# A two-helix minibinder against ribonuclease 3

A tryptophan, set between a glutamine and a leucine at the end of a short helix, is the most distinctive residue of the site before us. It belongs to our target, ribonuclease 3 from Alphaproteobacteria, an enzyme that cuts double-stranded RNA.

Here is the target: MADKRFFGTKTFPNQEKALKAKIMNNDAFISWIEKNLGHRPKDPALFLRAMTHPSHGNSDYQRLEFLGDRVLGLVIANWLYDLFPREPEGKLSRRLNSLVSGASCASIARIVGLPQWLRLGKQARDDGAAASDNVLGDVMEAMIGAIFLESGIEAAGKLIHKYWAPLVTGQESAPKHPKSALQEWAAAHNRRPPVYEIVSRTGPQHNPCFTIQVSIAGVGEASAEGSSKQEAQTAAAQALLDILAQ

And here is the starting binder, 63 residues long: SDDDEEFEREFSRLADENPEVYERWQEAFERGDPEADRLWRESQRIWHKKWDALDDWEARQAQ

A model of the two together, with the target as the first chain:
């Protein structure tokens, strides 16, 4: 009986062809990581796990996502601390929460190209779980966790700085949330809309400094600086929101 | 078998196509091209077909 199983093992060529297709896909993924994320995986199984949704099997991304969430938070928090040395903890926390949100992580995951490698169970895939910001955000964090485990905070940080730079820059220059939030605050409190005025423009033409004041009639005002009109407006809106939150 | 060869060919074709269409989406998205939405849906359809082909083939082997 053992001899039949031994001979049967030697004559399973169809299973080897199917295994070959899976191996080729996994090898393509590992090569893709090196080209697109700038990291050469040492343990391919770790990165395959990072792309495996709980619906697919027991070896999924959840523990890596837990770790990657903290790595991302640390790197972004340190970055904000350096960029905004005069901002109080409350403002830094709001910036951080926006940058590491599920929506932000999911947006980065899509731009990086992670969804094409995601592995879900068939039912979850049919139900559209791959379009979920939560799923894509978790996968982005799991990949960060995997890179951190293999190559430490410097390697993870390099990836994070590369892909989060547009979000960090956009938050500084023209965050939709502060201007929109101030507009909504004014409407909710039966006040006239915020008014933005340029107070001054200084510095050389190629590196200007705009000072803008925002005011709500009968409520108050705040001013802020920026290298563009939109950056200064956004900063002024946030400054007024912070005053109103007291 | 013919079934295994068909699976290997179809899976490999989809595995090659998916990154190509995904890259076209990334380029269209970056430039604000209206085609970005269509390319996104196409990339997701290819991704679905690839994994469906694997899952269906594996289910046939497990019986």
């Amino acid at each position: 009986m053992a001899d039949k199983r031994f001979f049967g093992t030697k004559t399973f060529p169809n299973q080897e062809k199917a295994l070959k297709a899976k191996i080729m896909n996994n090898d393509a993924f590992i090569s893709w990581i090196e080209k697109n994320l700038g990291h050469r995986p040492k343990d391919p199984a770790l990165f395959l796990r990072a792309m495996t949704h709980p619906s697919h099997g027991n070896s999924d991304y959840q523990r890596l996502e837990f770790l990657g969430d903290r790595v991302l938070g640390l790197v972004i928090a340190n970055w904000l601390y350096d960029l905004f040395p005069r901002e109080p903890e409350g403002k830094l926390s709001r910036r951080l929460n926006s940058l590491v949100s599920g929506a932000s992580c999911a947006s980065i995951a899509r731009i990086v190209g992670l969804p094409q490698w995601l592995r879900l169970g068939k039912q979850a895939r049919d139900d559209g779980a791959a379009a979920s910001d939560n799923v894509l955000g978790d996968v982005m964090e799991a990949m960060i966790g995997a890179i951190f485990l293999e190559s430490g905070i410097e390697a993870a940080g390099k990836l994070i700085h590369k892909y989060w730079a547009p979000l960090v820059t956009g938050q500084e220059s023209a965050p939709k949330h502060p201007k929109s939030a101030l507009q909504e605050w004014a409407a909710a409190h039966n006040r006239r809309p915020p008014v933005y005025e340029i107070v001054s423009r200084t510095g050389p033409q190629h590196n200007p400094c705009f000072t803008i004041q925002v005011s709500i009639a009968g409520v108050g005002e705040a001013s802020a600086e920026g290298s563009s009109k939109q950056e200064a407006q956004t900063a002024a809106a946030q400054a007024l929101l912070d005053i109103l939150a007291q | 078998s013919d079934d295994d060869e068909e699976f290997e060919r179809e899976f490999s074709r989809l595995a090659d196509e998916n990154p190509e269409v995904y890259e076209r989406w990334q380029e269209a998205f970056e430039r604000g091209d209206p085609e970005a939405d269509r390319l996104w849906r196409e990339s997701q359809r290819i991704w679905h077909k690839k994994w469906d082909a694997l899952d269906d083939w594996e289910a046939r082997q497990a019986q």

The structures you will meet are computed, and every effect on binding is a judgment drawn from a modelled interface, with nothing measured.

At the outset, the binder's first helix lays Y22 against the target's G113, P115 and Q116. Its second helix brings W47 and W51 to the stretch around the target's L118, and D52 and D55 to basic residues nearby. Each mutant is built on the best design so far, the current lead, and compared with it.

1. Y22→W + Q44→E + D52→H + D55→G gives a large predicted loss, with no reliable pose. In the starting binder, Y22 hydrogen-bonds to the backbone of target R110, while D52 pairs with target K122 and R125, and D55 with R119 and R125. Removing a hydroxyl and those charges could all hurt, but we cannot divide the blame.

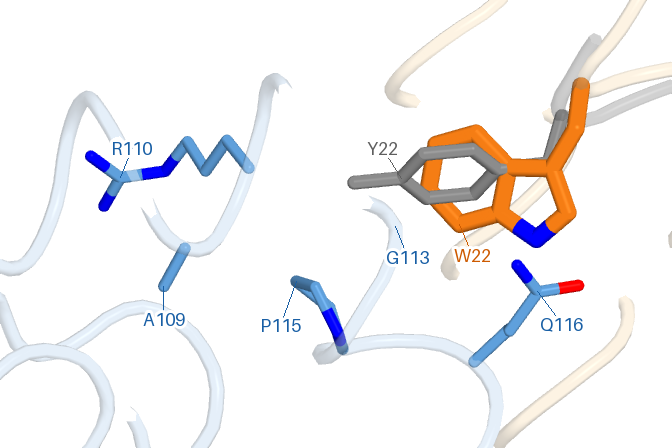
Y22→W, laid onto the earlier pose near target R110, G113, P115 and Q116, with the old side chain gray, the new one orange and target residues blue. In every panel, a dashed line is a polar contact in that particular model; the text follows the consensus of the predictions, so the two can differ.

2. F29→I + D55→P ranks lower, and again the binder finds no dependable placement. Its F29 rests on target I111 in the current lead. Proline at 55 gives up the salt bridges and may also distort the helix, though either mutation could be responsible.

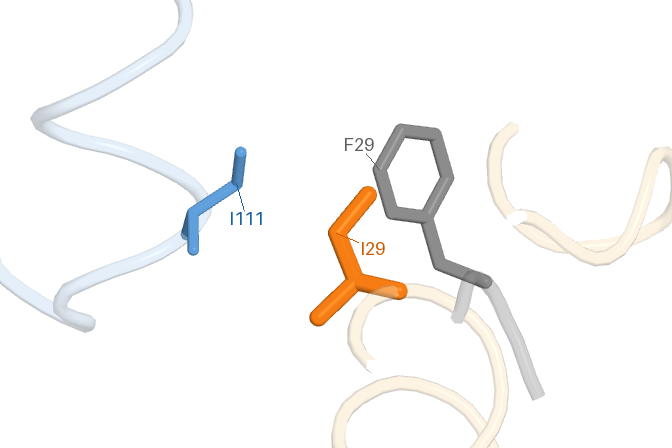
F29→I, laid onto the earlier pose beside target I111.

3. K50→F is predicted to bind worse. The binder's lysine hydrogen-bonds to target N25, which a phenyl ring cannot do. The mutant's pose is uncertain, but this single change suggests that the position suits a flexible hydrogen-bond donor.

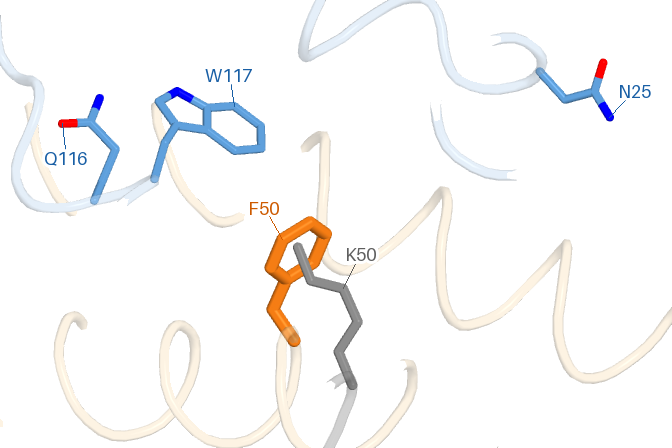
K50→F near target N25, Q116 and W117.

4. S12→N + H48→N brings a predicted gain and becomes the current lead. Where the binder's histidine only lies against target R125, the asparagine also hydrogen-bonds to it, and an amide oxygen is a natural partner for arginine. Binder N12 merely grazes target A21. Position 48 is the likelier explanation, but neither mutation is tested alone.

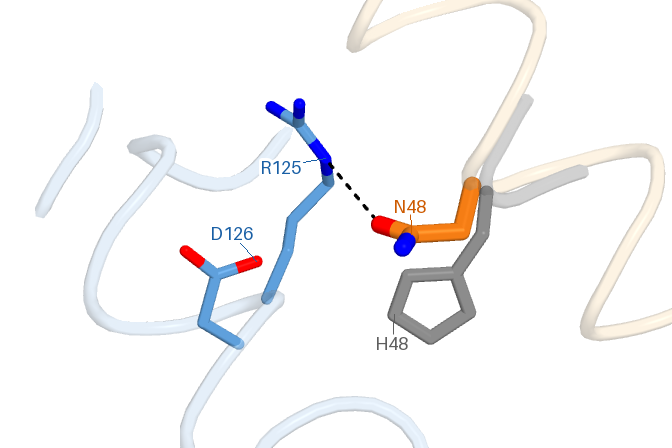
H48→N beside target R125 and D126.

5. W47→A ranks far higher and is carried forward. The binder's tryptophan looks well anchored, hydrogen-bonding to the backbone of target P115 and L118 and lying against Q116, L118, L120, R125 and A130. Alanine keeps only the contact with Q116, but the whole binder shifts. Its F11 leaves target A21 and N25 for W117, its A15 joins in on W117, and its F7 moves from target A18 to I23. We can infer that the bulky ring was holding the helices out of a better seating.

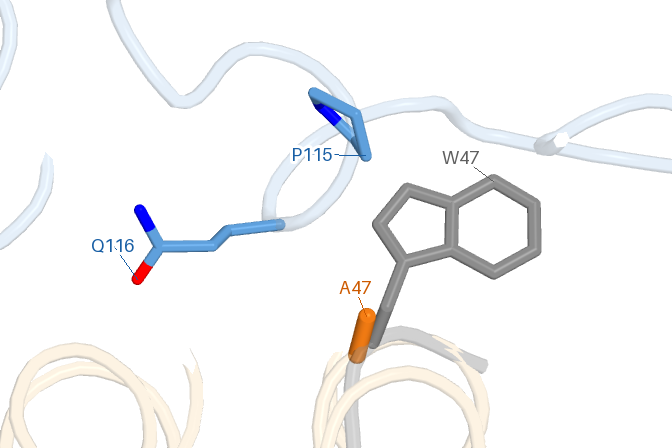
W47→A near target P115 and Q116, with the old binder laid onto the new pose.

6. D4→V + E23→Y + E30→N + A47→H is expected to be a much weaker binder, and yields no trustworthy pose. Binder positions 4, 23 and 30 have no lasting target contact in the current lead, whereas A47 sits against target Q116. Putting a ring back there may crowd the interface, although the other mutations cannot be excluded.

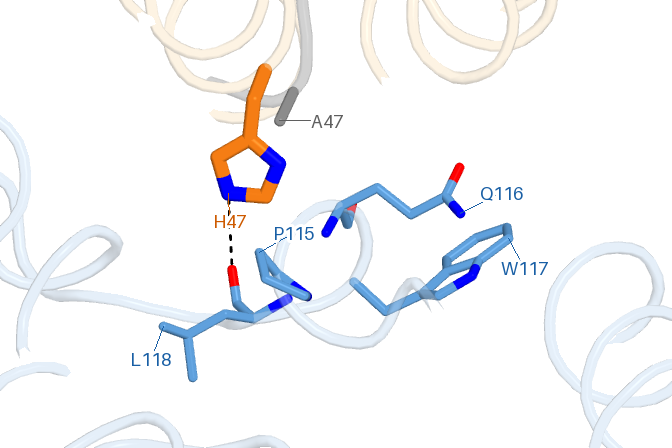
A47→H beside target P115, Q116, W117 and L118.

7. For Q44→E, the predicted effect is negative. The binder's glutamine donates a hydrogen bond to the backbone of target P115. Glutamate has nearly the same shape but nothing to donate to a carbonyl, and it only brushes target A130. A new bond from binder N18 to the target's Q116 backbone apparently does not compensate.

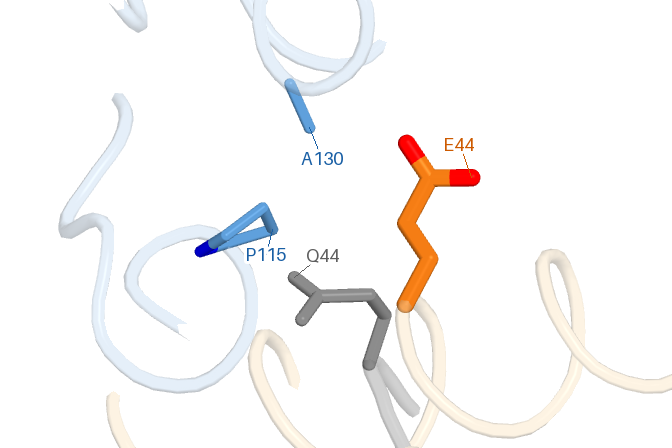
Q44→E near target P115 and A130.

8. P19→I + A47→W + W51→E + L54→F ranks far lower, with no convincing pose. In the current lead, binder W51 lies against target M24, L48, W117 and R119 and hydrogen-bonds to the backbone of W117 and L118. Glutamate would put a charge into that largely hydrophobic patch, just as bulk returns at 47. Both are plausible culprits, and we learn little about positions 19 and 54.

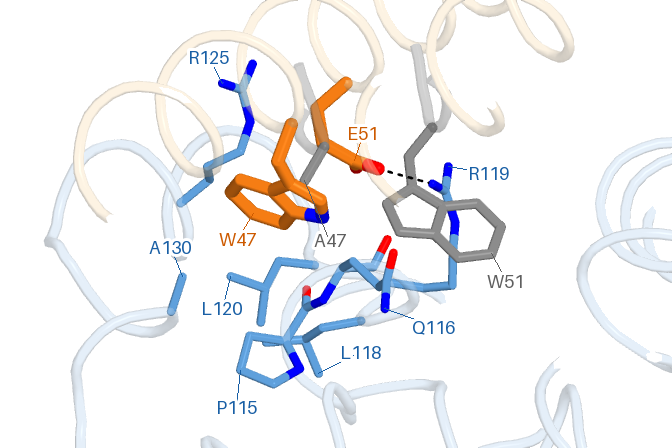
W51→E and A47→W among target P115, Q116, L118, R119, L120, R125 and A130.

9. P19→H leaves predicted binding about where it was, so the current lead stays. Proline and histidine alike only skim target Q116. Elsewhere, binder N12 gains a hydrogen bond to the backbone of target A28, while binder D55 stops packing against target H56.

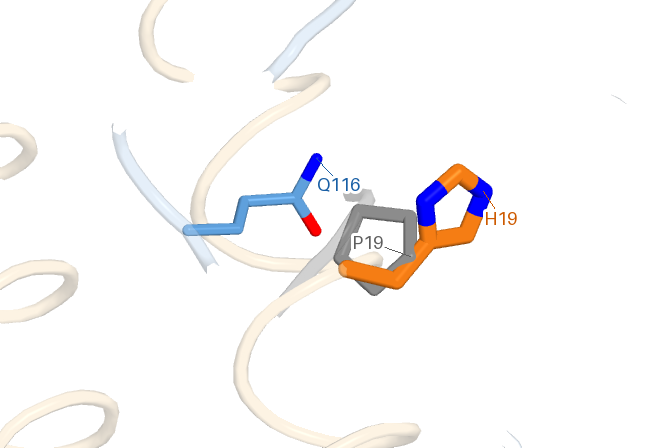
P19→H beside target Q116.

10. E8→S ranks about level and is not kept. The binder's glutamate has just a glancing contact with target N26, and serine has no lasting one. Binder W51 adds contact with target L118, to no evident benefit. Position 8 seems to contribute little in this design.

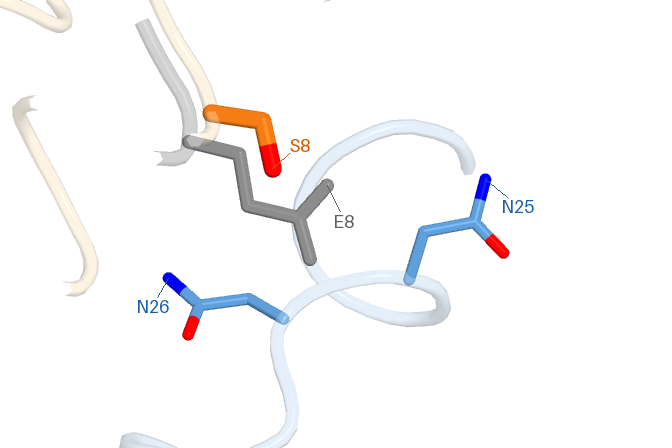
E8→S near target N25 and N26.

11. With S43→N + K49→E we get a predicted loss. Binder residue 43 stays at the fringe, grazing target Q116 before and both P115 and Q116 after, and residue 49 makes no steady contact in either form. Binder W57 does come away from target L19, but the contacts at the mutated positions do not explain the result.

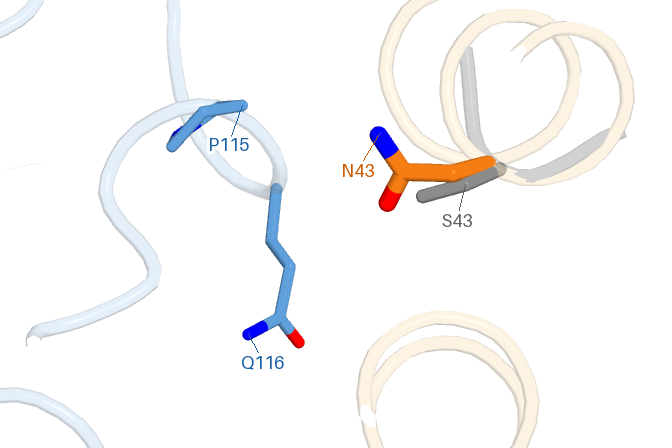
S43→N near target P115 and Q116.

12. E23→R + Q26→H + W40→V + D55→L is predicted to bind far worse, and its placement is unresolved. In the current lead, binder Q26 hydrogen-bonds to the backbone of target R110, and W40 covers target P115, A130 and A131. Binder D55 hydrogen-bonds to target H56 and pairs with R119. Valine is probably too small to cover that surface and leucine cannot make those polar contacts, but their effects are not separated.

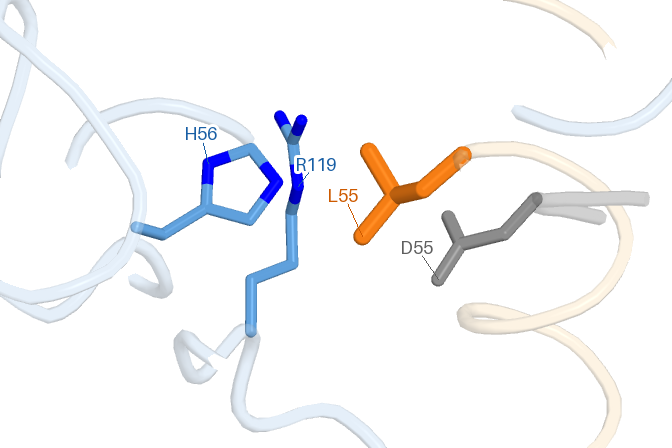
D55→L beside target H56 and R119.

13. E58→D makes no appreciable predicted difference, and the glutamate stays. The shorter binder side chain gives up salt bridges to target K20 and R119, instead hydrogen-bonding to Q15 and touching L19. Other contacts reshuffle too, with binder E8 pairing with target K22 and binder W57 leaving L19. The gains and losses seem to cancel.

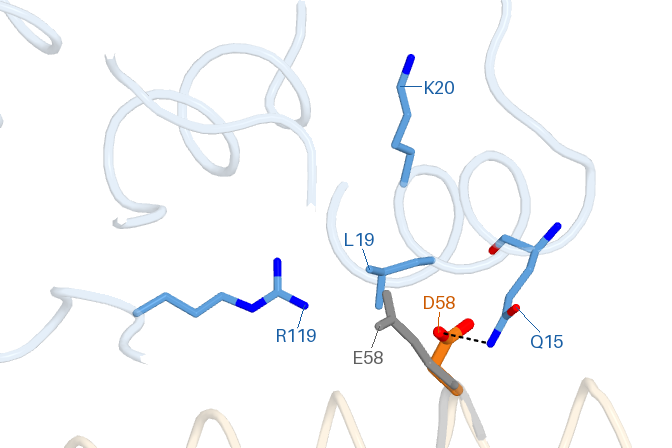
E58→D among target Q15, L19, K20 and R119.

14. F11→L + W57→F is expected to be a weaker binder. Binder F11 lies on target M24, N26 and W117, whereas leucine scarcely reaches I23. Binder W57 spans target L19 and I23, whereas phenylalanine keeps only L19. The pose shifts, and binder N18 loses target Q116. Both smaller side chains cover less surface, which probably accounts for the loss.

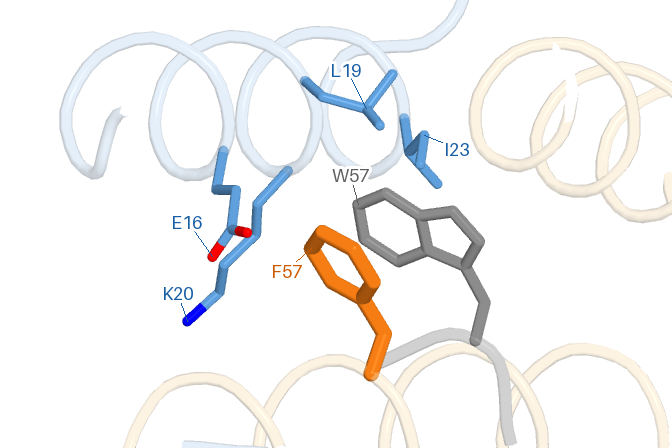
W57→F near target E16, L19, K20 and I23.

15. The predicted effect of N18→G + Q26→H + D55→A + W57→R is negative. Binder G18 keeps only a trace of the contact with target Q116, and H26 rests on target I111 in place of bonding to the R110 backbone. Binder A55 and R57 have no stable target contacts. As the pose moves, binder F7 loses target I23 and E58 loses R119. The damage is too widespread to assign to one mutation.

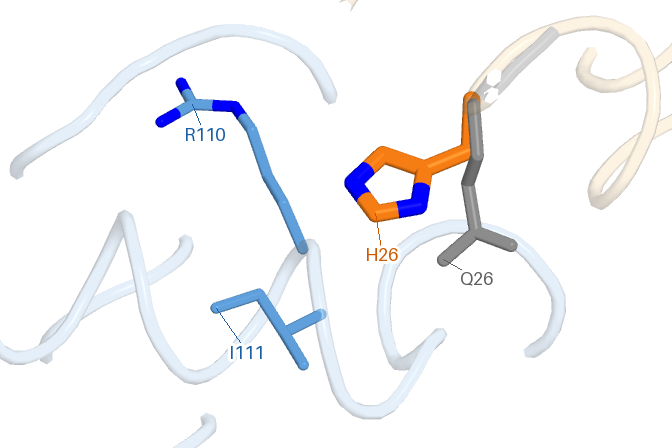
Q26→H near target R110 and I111, with the old binder laid onto the new pose.

16. P19→H + Q26→M + S43→N + L54→F ranks higher and becomes the current lead. Binder L54 contacts only target R119, while phenylalanine also reaches M24 and L48. Binder H19 makes a backbone hydrogen bond with target Q116, M26 gives up the bond to target R110, and N43 stays peripheral. Since P19→H alone changes little, fuller hydrophobic packing at 54 is an attractive explanation, though no mutant isolates it.

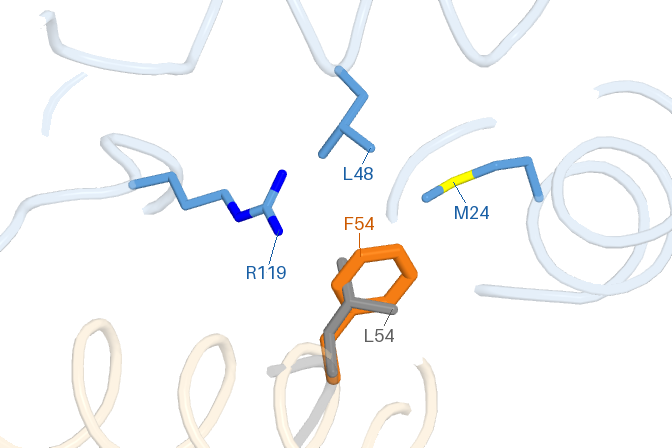
L54→F among target M24, L48 and R119.

That mutant is our best overall and ranks far above the start. It carries S12→N + P19→H + Q26→M + S43→N + W47→A + H48→N + L54→F, and its interface is modelled with confidence.

Here is its sequence: SDDDEEFEREFNRLADENHEVYERWMEAFERGDPEADRLWRENQRIANKKWDAFDDWEARQAQ

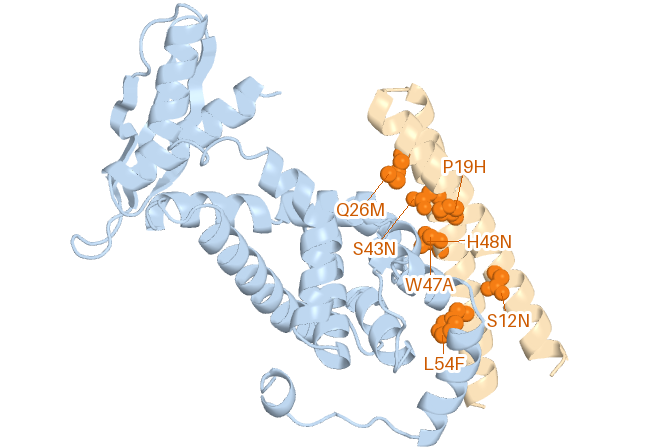
The final complex, with the target pale blue, the binder pale orange and side chains that differ from the start as orange spheres.

So what does this target want? The predictions favor a binder that closes around target W117, with F11 and A15 from one helix and K50 and W51 from the other. They favor a small side chain at binder position 47, the clearest single lesson here. Aromatic rings carry much of the remaining interface, with binder W51 and F54 at the patch around target L48 and R119, Y22 and W40 on target P115, and F7 and W57 on target I23.

Among polar contacts, the predictions favor donors at binder positions 44 and 50, which in the final model reach the backbone of target P115 and Q116. The target's arginines are met by amide and acidic groups, with binder N48 and D52 at R125, and D55 and E58 at R119. Binder position 8 tolerates serine, and 58 tolerates aspartate.

The predictions argue against bulk at binder position 47, glutamate at 44 and phenylalanine at 50. More tentatively, because these changes only come in combinations, they argue against removing the acid at 55 or shrinking the rings at 11, 40, 51 and 57.